The starting design was a nanobody modelled against a YCII-related domain-containing protein, possibly a single domain of it.

Target sequence: MSGGSDRTRLYVRFAESDPAAAAQRAAQIEAHKAHLRNGEAMAEGFKILVSGPMSAVADGPSAALIIAQARSIEDVIAFSDADPFVIHGVYNRIHILSWTPTLSTISGLEPG

Starting nanobody: QVQLQESGGGLVQAGGSLRLSCAASGNTFGIESGGWYRQAPGKEREFVAGIFWGGRIEYADSVKGRFTISRDNAKNTVYLQMNSLKPEDTAVYYCAVLQNESKDVYVFRPYWGQGTQVTVSS

The predicted pose of the binder on its target:
């Protein structure tokens, strides 16, 4: 009856790229994009809301951010574990956290 | 710091079997996800088999039905049983593990082994 398990929350996956993995990044980029496009198939209520590469220096991304809607952090971990960039070692550090926005001017991304 | 030790590679005739082991050591948590990868000369490294979050097991299509991945959490060891080996399986086999570094949040980091040679003769 309680909506806890049926209810979705927001999560962040912040992944740092391994600078030594450029060849693996190039080899896996299309599979990675396909995994992102098919994210809704991972679990009931799972949806990627925002995804994009991040760069701290010129020439190439040094990280990537995903904001996802999911029923549990375990669904986000499972999604991340199946990501070709994770499987093939493109990322050398991956953070997964629950997120409660307190201010947003982005339509459709409501503060909690 | 986590270090991975691969063993069990070698020369084997086509149709034969080998069992690879990957033992993790260091002052971290146990293995969260672990897998095997291989690289043949002149080719890119490819995924072979993995155990992922929640115990989900995946195999590359080229090895399904012939290879079996397993793990022993008490020994921090991941195994690859390779049966019905073919010359096309000749490669350096790498172990990789993904470990959570923090008990308060989920922070994962991959660790890679140095590789073990598997050579399958016809």
């Amino acid at each position: 009856m309680s909506g806890g398990s049926d209810r979705t929350r927001l999560y962040v996956r912040f992944a740092e790229s391994d600078p030594a993995a450029a060849a693996q990044r190039a080899a896996q980029i299309e599979a990675h994009k396909a995994h992102l496009r098919n994210g809704e198939a991972m679990a009931e209520g799972f949806k990627i809301l925002v995804s994009g590469p991040m760069s701290a220096v010129a020439d190439g991304p040094s990280a990537a951010l995903i904001i996802a809607q999911a029923r549990s952090i375990e669904d986000v971990i499972a999604f991340s574990d199946a990501d070709p960039f994770v499987i093939h070692g493109v990322y050398n550090r991956i953070h997964i956290l629950s997120w409660t926005p307190t201010l947003s001017t982005i339509s459709g991304l409501e503060p909690g | 710091q986590v270090q991975l030790q691969e063993s069990g590679g070698g020369l084997v005739q086509a149709g034969g079997s080998l069992r690879l082991s990957c033992a993790a050591s260091g002052n971290t948590f146990g293995i969260e996800s672990g897998g095997w990868y291989r690289q043949a000369p002149g080719k890119e490294r490819e995924f072979v088999a993995g155990i992922f979050w929640g115990g989900r097991i995946e195999y590359a299509d080229s090895v399904k039905g012939r290879f079996t991945i397993s793990r022993d959490n008490a020994k921090n060891t991941v195994y690859l049983q390779m049966n019905s080996l073919k010359p096309e399986d000749t490669a350096v086999y790498y172990c990789a593990v993904l470990q959570n570094e923090s008990k308060d949040v989920y922070v994962f980091r991959p660790y890679w082994g140095q590789g073990t040679q598997v050579t399958v003769s016809s």

Every structure and binding effect described here was predicted by computation, and none was measured. Residues are numbered sequentially along each chain, without an antibody numbering scheme.

The nanobody's CDR3 ran along a target strand, with Tyr106 and Phe108 forming backbone hydrogen bonds to the target's Ile96 and Ile94. In CDR2, Phe52 and Trp53 lay against the target's helical surface around Asp81, while framework residues Tyr37 and Phe47 met target Ile87. Each mutant was built on, and compared with, the best design so far, called the working design.

## Mutant 1

The changes were F52Y, R56L, Y106W and V107A. On the target, Phe52 had contacted Asp81 and Ile87, Arg56 had grazed the helix around Asp81, Tyr106 had touched Ile73 and Ile77, and Val107 had met Arg93 and His95. The combination was predicted to be strongly deleterious. No reliable binding pose emerged, leaving the cause unresolved.

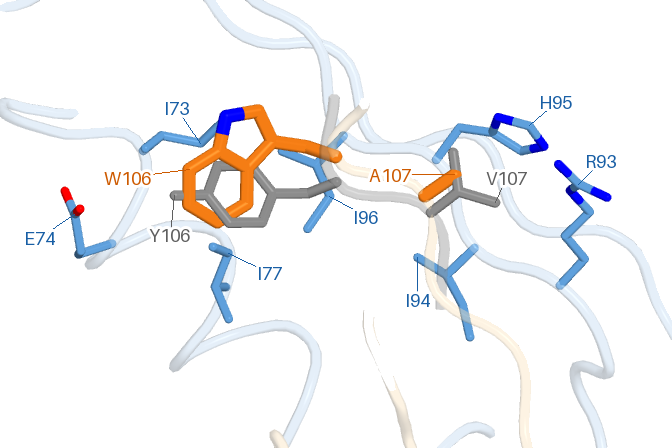
Y106W and V107A near target Ile73, Ile77, Arg93 and His95, with old side chains gray, new ones orange and target residues blue. The close-ups each come from a single predicted structure, whose polar contacts are dashed; a bond that most other predictions lack is treated as absent in the text.

## Mutant 2

G34M, E101P, V107I and P110M came together. Gly34 had no lasting target contact, Glu101 formed a salt bridge with target Arg93, Val107 touched Arg93 and His95, and Pro110 rested on Asn92. This set was predicted to be beneficial and became the working design.

Met34 and Pro101 made no steady contacts, and Ile107 kept to target His95. Met110 reached target Gly89 and added a backbone hydrogen bond with Asn92. Proline has no amide hydrogen to donate, so replacing it may have extended the strand pairing, although no change was tested alone.

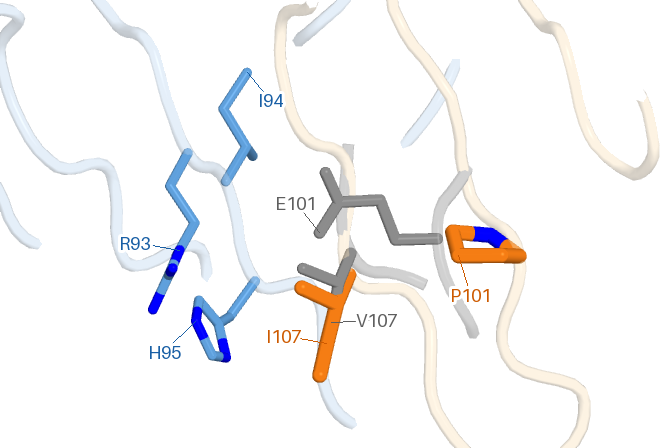
V107I and E101P beside target Arg93, Ile94 and His95.

## Mutant 3

Y106W was paired with M110N. Tyr106 had lain against target Ile73, Ile77 and Ile96, and Met110 against Gly89 and Asn92. The pair was predicted to destabilize the complex greatly. Trp106 kept the same partners, while Asn110 traded packing for a hydrogen bond to the backbone of target Tyr91. Lost packing or tryptophan's bulk could have been responsible.

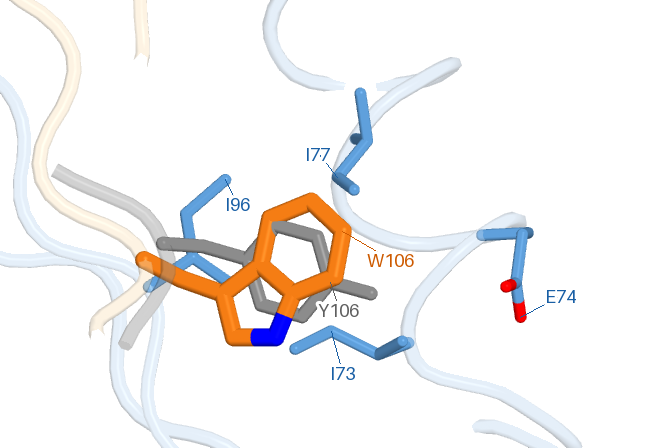
Y106W with target Ile73, Glu74, Ile77 and Ile96.

## Mutant 4

V105A altered a residue by then lacking steady target contact, and Y106L replaced the ring on the target's three isoleucines. The predicted effect was neutral. Leu106 retained target Ile73, Ile96 and the backbone bond, suggesting that an aromatic ring was dispensable here.

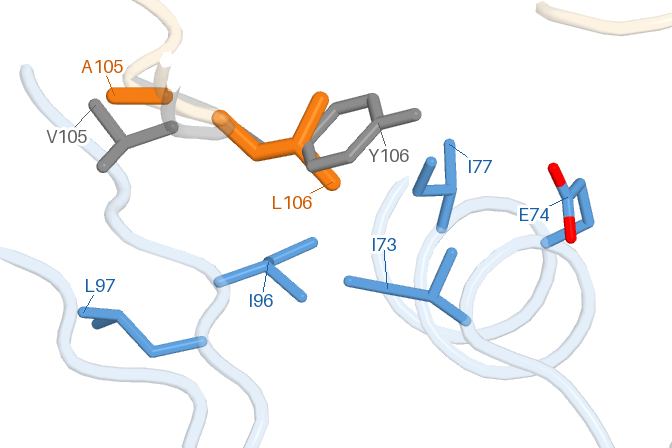
Y106L and V105A near target Ile73, Ile77, Ile96 and Leu97.

## Mutant 5

I107Y and F108R replaced neighbors that touched, respectively, target His95 and the cluster of Ile77, Ile94 and Ile96. Together they were predicted to be highly deleterious. Tyr107 hydrogen-bonded to target Arg93, and Arg108 formed a salt bridge with Asp81 but lost the isoleucine packing. The new polar contacts probably could not repay that hydrophobic loss.

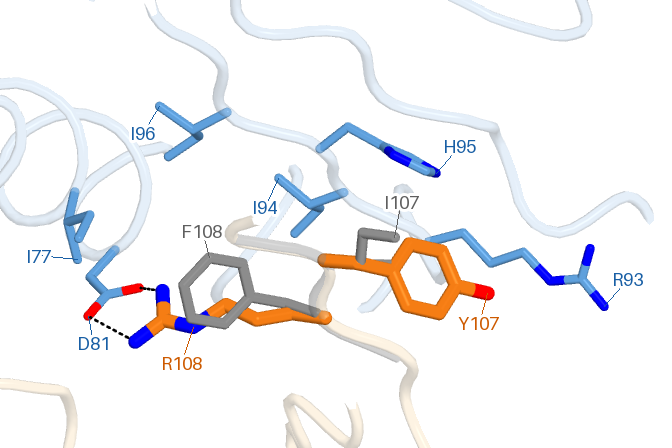
F108R and I107Y among target Ile77, Asp81, Arg93 and His95.

## Mutant 6

Y106A and I107P changed the residues resting on the target's isoleucines and on its His95. The mutant was predicted to destabilize the complex. Pro107 still touched His95, but position 106 lost both packing and its backbone bond. Alanine may have been too small, or proline may have distorted the paired strand.

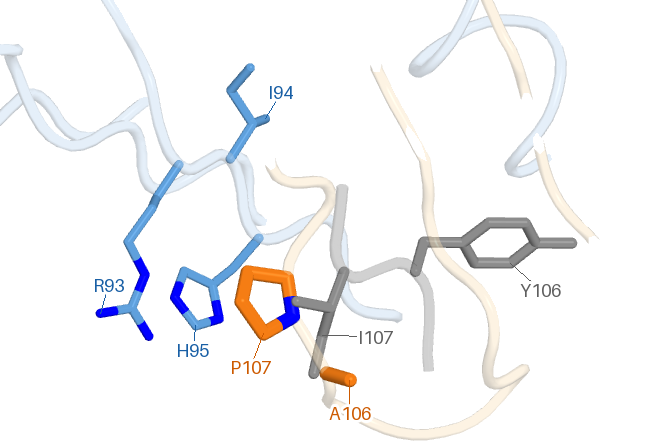
Y106A and I107P near target Arg93, Ile94 and His95, with the old binder laid onto the new pose.

## Mutant 7

This mutant combined F52K, V105W, Y106N and F108L. Phe52 had contacted target Asp81 and Ile87, Val105 had no steady partner, and Tyr106 and Phe108 had covered the isoleucine patch. A strongly deleterious effect was predicted, and the nanobody found no dependable pose. Removing three interface rings at once plausibly cost too much packing.

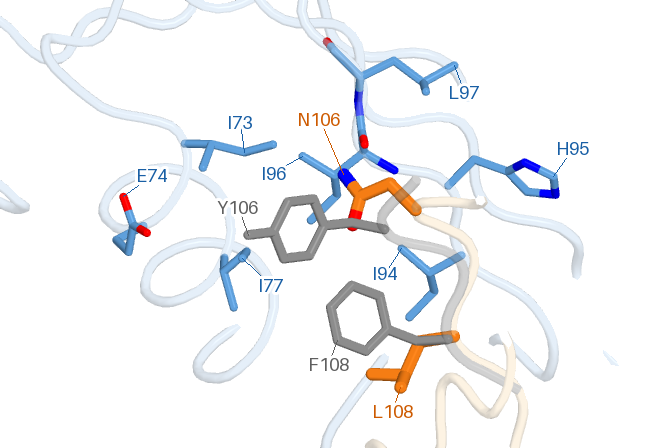
F108L and Y106N near target Ile73, Ile77, Ile94 and Ile96, with the variant laid onto the earlier design's pose.

## Mutant 8

R109E reversed the charge of a CDR3 arginine that lay against the target's likewise positive Arg93. This single change was predicted to stabilize the complex and was carried forward. Glu109 kept the packing and formed a salt bridge with Arg93, most likely turning repulsion into attraction.

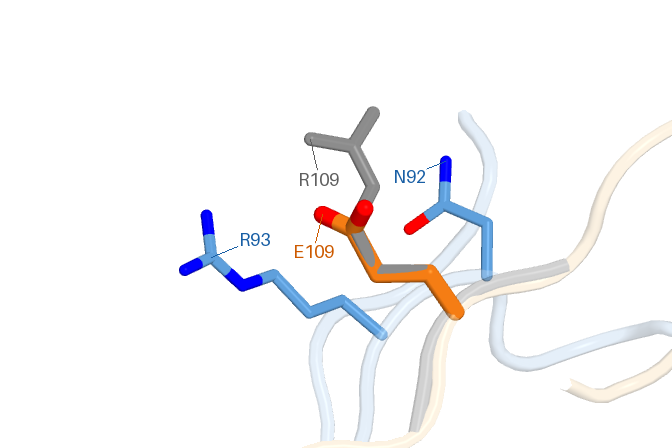
R109E beside target Asn92 and Arg93.

## Mutant 9

Y106V alone replaced the tyrosine on target Ile73, Ile77 and Ile96. It was predicted to be neutral. Valine preserved all three contacts and the backbone bond, so a modest hydrophobic side chain apparently sufficed.

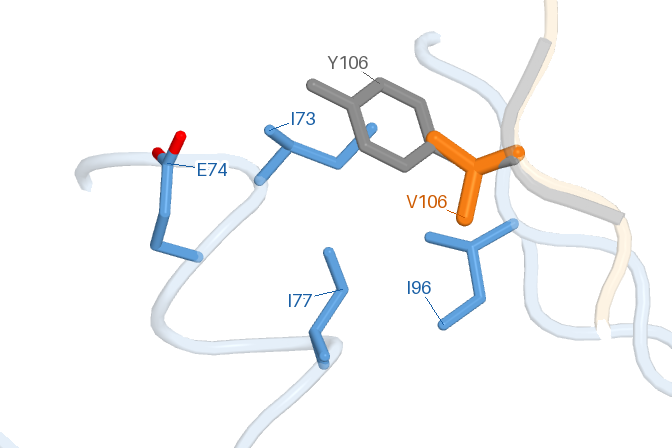
Y106V facing target Ile73, Ile77 and Ile96.

## Mutant 10

F108M exchanged the ring lying on target Ile77 and Ile96 for a flexible chain. The prediction was deleterious. Met108 held the backbone bond to target Ile94 and touched that residue, but lost the other two. Hydrophobicity alone seemed insufficient without phenylalanine's broad shape.

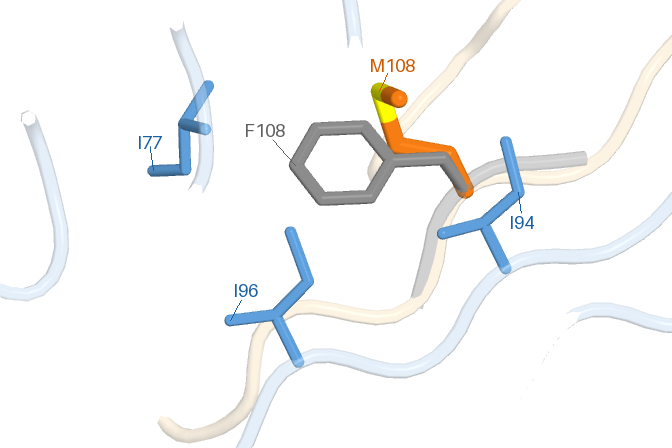
F108M with target Ile77, Ile94 and Ile96.

## Mutant 11

F52Y added a hydroxyl to the CDR2 ring contacting target Asp81 and Ile87. Its predicted effect was neutral. Tyr52 kept both partners and gained no hydrogen bond, while neighboring Trp53 lost several contacts without an evident penalty.

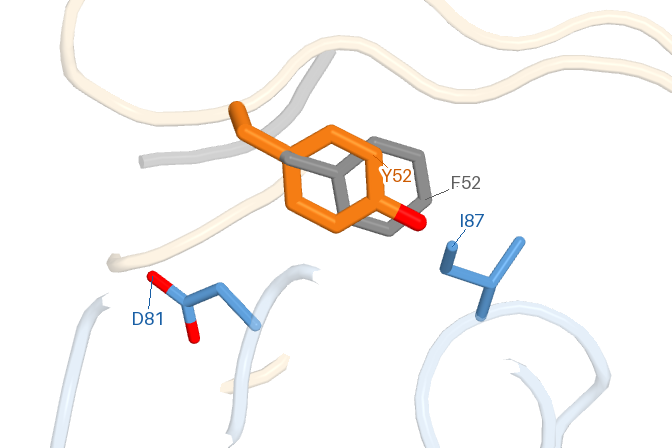
F52Y against target Asp81 and Ile87.

## Mutant 12

E58D shortened a CDR2 side chain touching target Ile87, and F108S removed the ring from Ile77 and Ile96. These changes were predicted to destabilize the complex. Asp58 only brushed Ile87, Ser108 retained just its backbone bond, and Tyr106 slipped off target Ile73. Given mutant 10, the missing ring was a likely contributor.

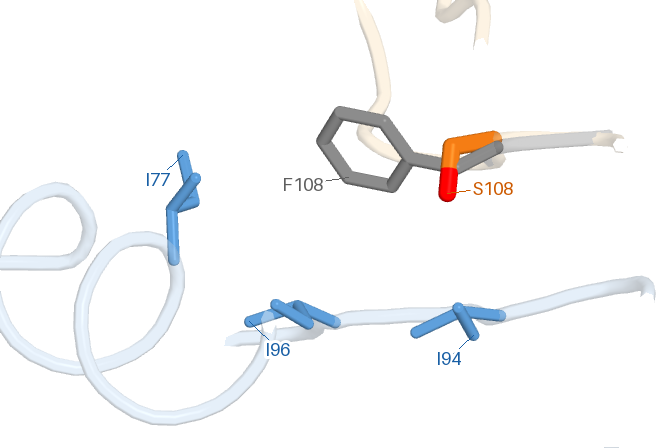
F108S near target Ile77, Ile94 and Ile96.

## Mutant 13

R56N replaced an arginine that by then touched target Ala82 and held Asp81 through a salt bridge and a hydrogen bond to its backbone. The change was predicted to be neutral. Asn56 made no steady contact, implying that those interactions added little overall.

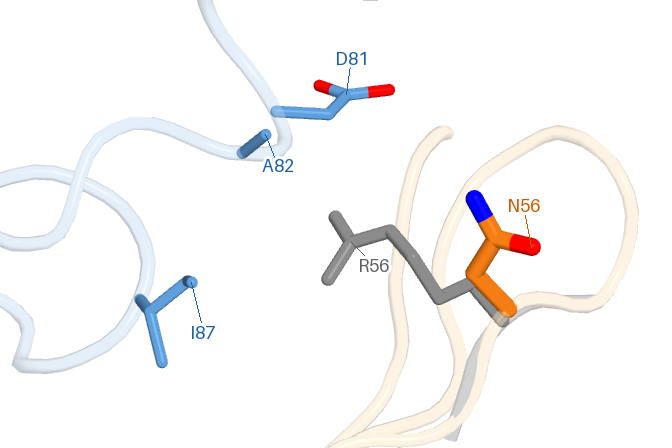
R56N near target Asp81, Ala82 and Ile87.

## Mutant 14

W53Y and R56I both altered CDR2. Trp53 had covered target Ile77, Ala78 and Asp81, with its backbone hydrogen-bonded to Asp81, and Arg56 had engaged Asp81 and Ala82. The pair was predicted to be deleterious. Tyr53 lost Ile77 and the hydrogen bond, Ile56 made no lasting contact, and the nanobody's Glu32 approached the similarly charged Asp81. The loop's hold on the helix may have loosened.

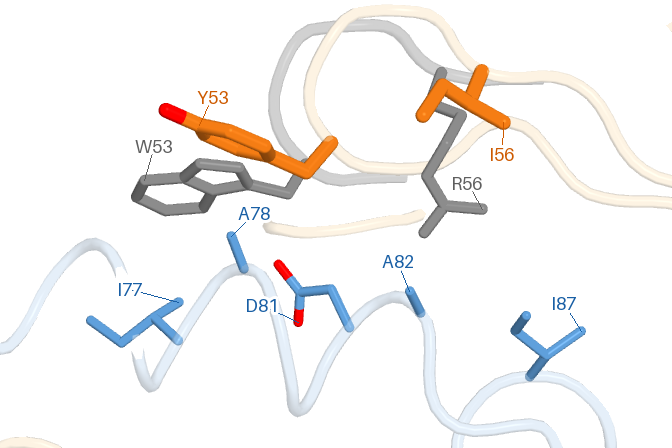
W53Y and R56I along target Ile77, Ala78, Asp81 and Ala82.

## Mutant 15

R56S and F108L replaced the arginine at target Asp81 and the phenylalanine on Ile77 and Ile96. A large destabilization of the complex was predicted. Ser56 lost contact, Leu108 touched only target Ile94, and Trp53 shed several interactions. Because R56N had been tolerated and F108M had not, position 108 was the likelier cause, though both could have contributed.

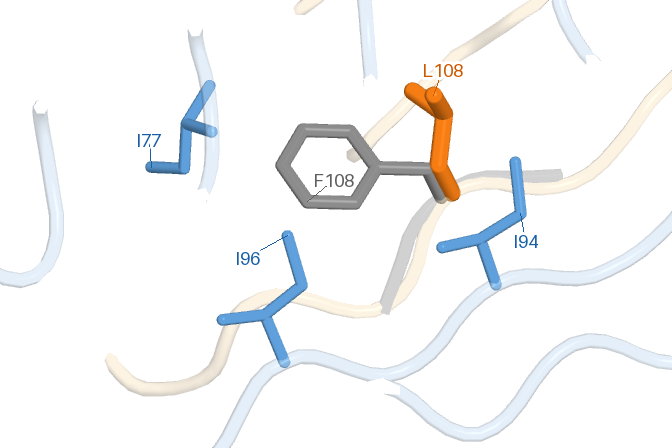
F108L with target Ile77, Ile94 and Ile96.

## Mutant 16

E32L was combined with W53Y. Glu32 in CDR1 had no steady contact in the working design, while Trp53 lay across target Ile77, Ala78 and Asp81. This mutant was predicted to be beneficial and became the working design.

Leu32 settled against target Ile77 and Asp81, and this time Tyr53 kept all of tryptophan's contacts. Framework Glu44 also gained hydrogen bonds to the backbone of target Ala22 and Ala23. Leucine plausibly added packing while removing a negative charge near Asp81, but its effect was not isolated.

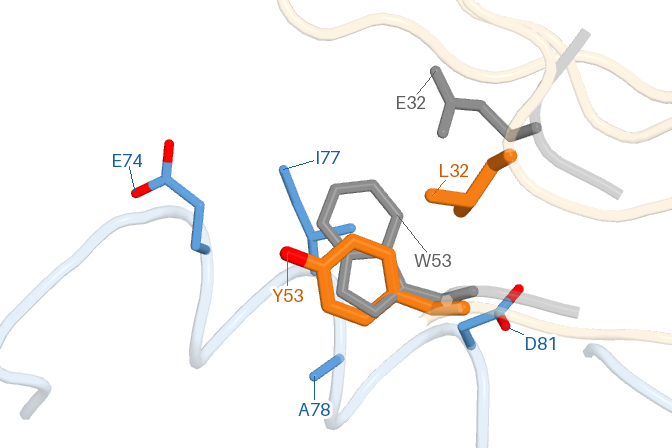
W53Y and E32L beside target Glu74, Ile77, Ala78 and Asp81.

## Mutant 17

L98M altered a CDR3 residue touching target Ile94, and Y106F removed the hydroxyl from the ring on Ile73, Ile77 and Ile96. The predicted outcome was neutral. Met98 merely skimmed target Val86 and Tyr91, while Phe106 preserved tyrosine's contacts, suggesting that the hydroxyl mattered little.

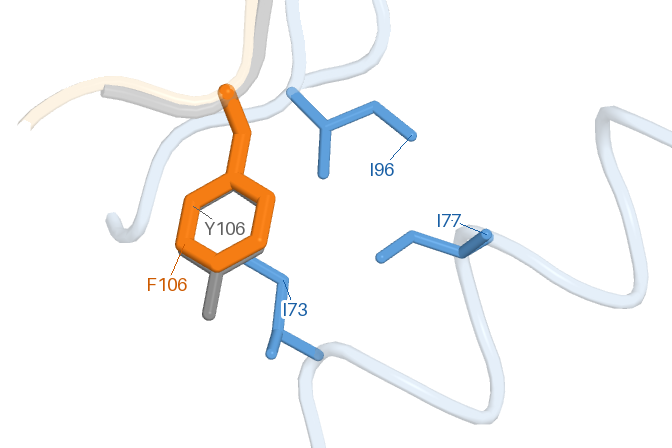
Y106F against target Ile73, Ile77 and Ile96.

## The resulting design

Mutant 16 was the best overall, carrying E32L, G34M, W53Y, E101P, V107I, R109E and P110M. It had a confidently modelled interface and was predicted to be far more stable in complex with the target than the starting design.

Final nanobody: QVQLQESGGGLVQAGGSLRLSCAASGNTFGILSMGWYRQAPGKEREFVAGIFYGGRIEYADSVKGRFTISRDNAKNTVYLQMNSLKPEDTAVYYCAVLQNPSKDVYIFEMYWGQGTQVTVSS

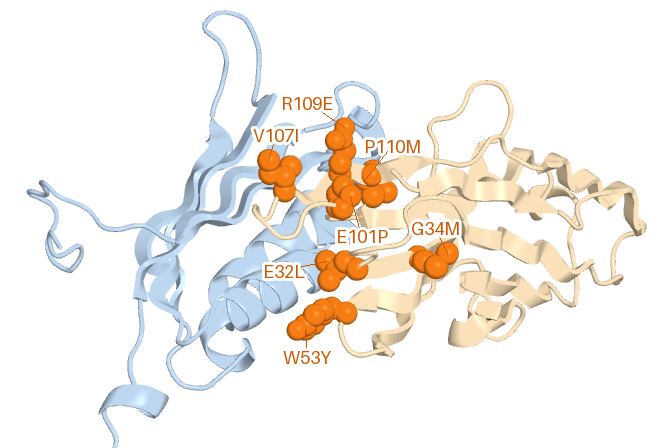
The final complex, with the target pale blue, the binder pale orange and side chains that differ from the start shown as orange spheres.

The predictions favored a CDR3 paired backbone to backbone with target Asn92, Ile94 and Ile96, with side chains covering the neighboring isoleucines. Binder position 108 preferred phenylalanine, as every mutant replacing it fared worse. Position 106 accepted valine, leucine, phenylalanine or tyrosine. Glutamate at 109, opposite target Arg93, gave the only gain traced to a single change.

Less certainly, the predictions favored methionine at binder position 110, isoleucine at 107, leucine at 32, and aromatic residues at 52 and 53 along the target's helical surface. They argued against a positive charge facing Arg93, against tryptophan, very small or polar residues at 106, and against trading hydrophobic packing for new polar contacts.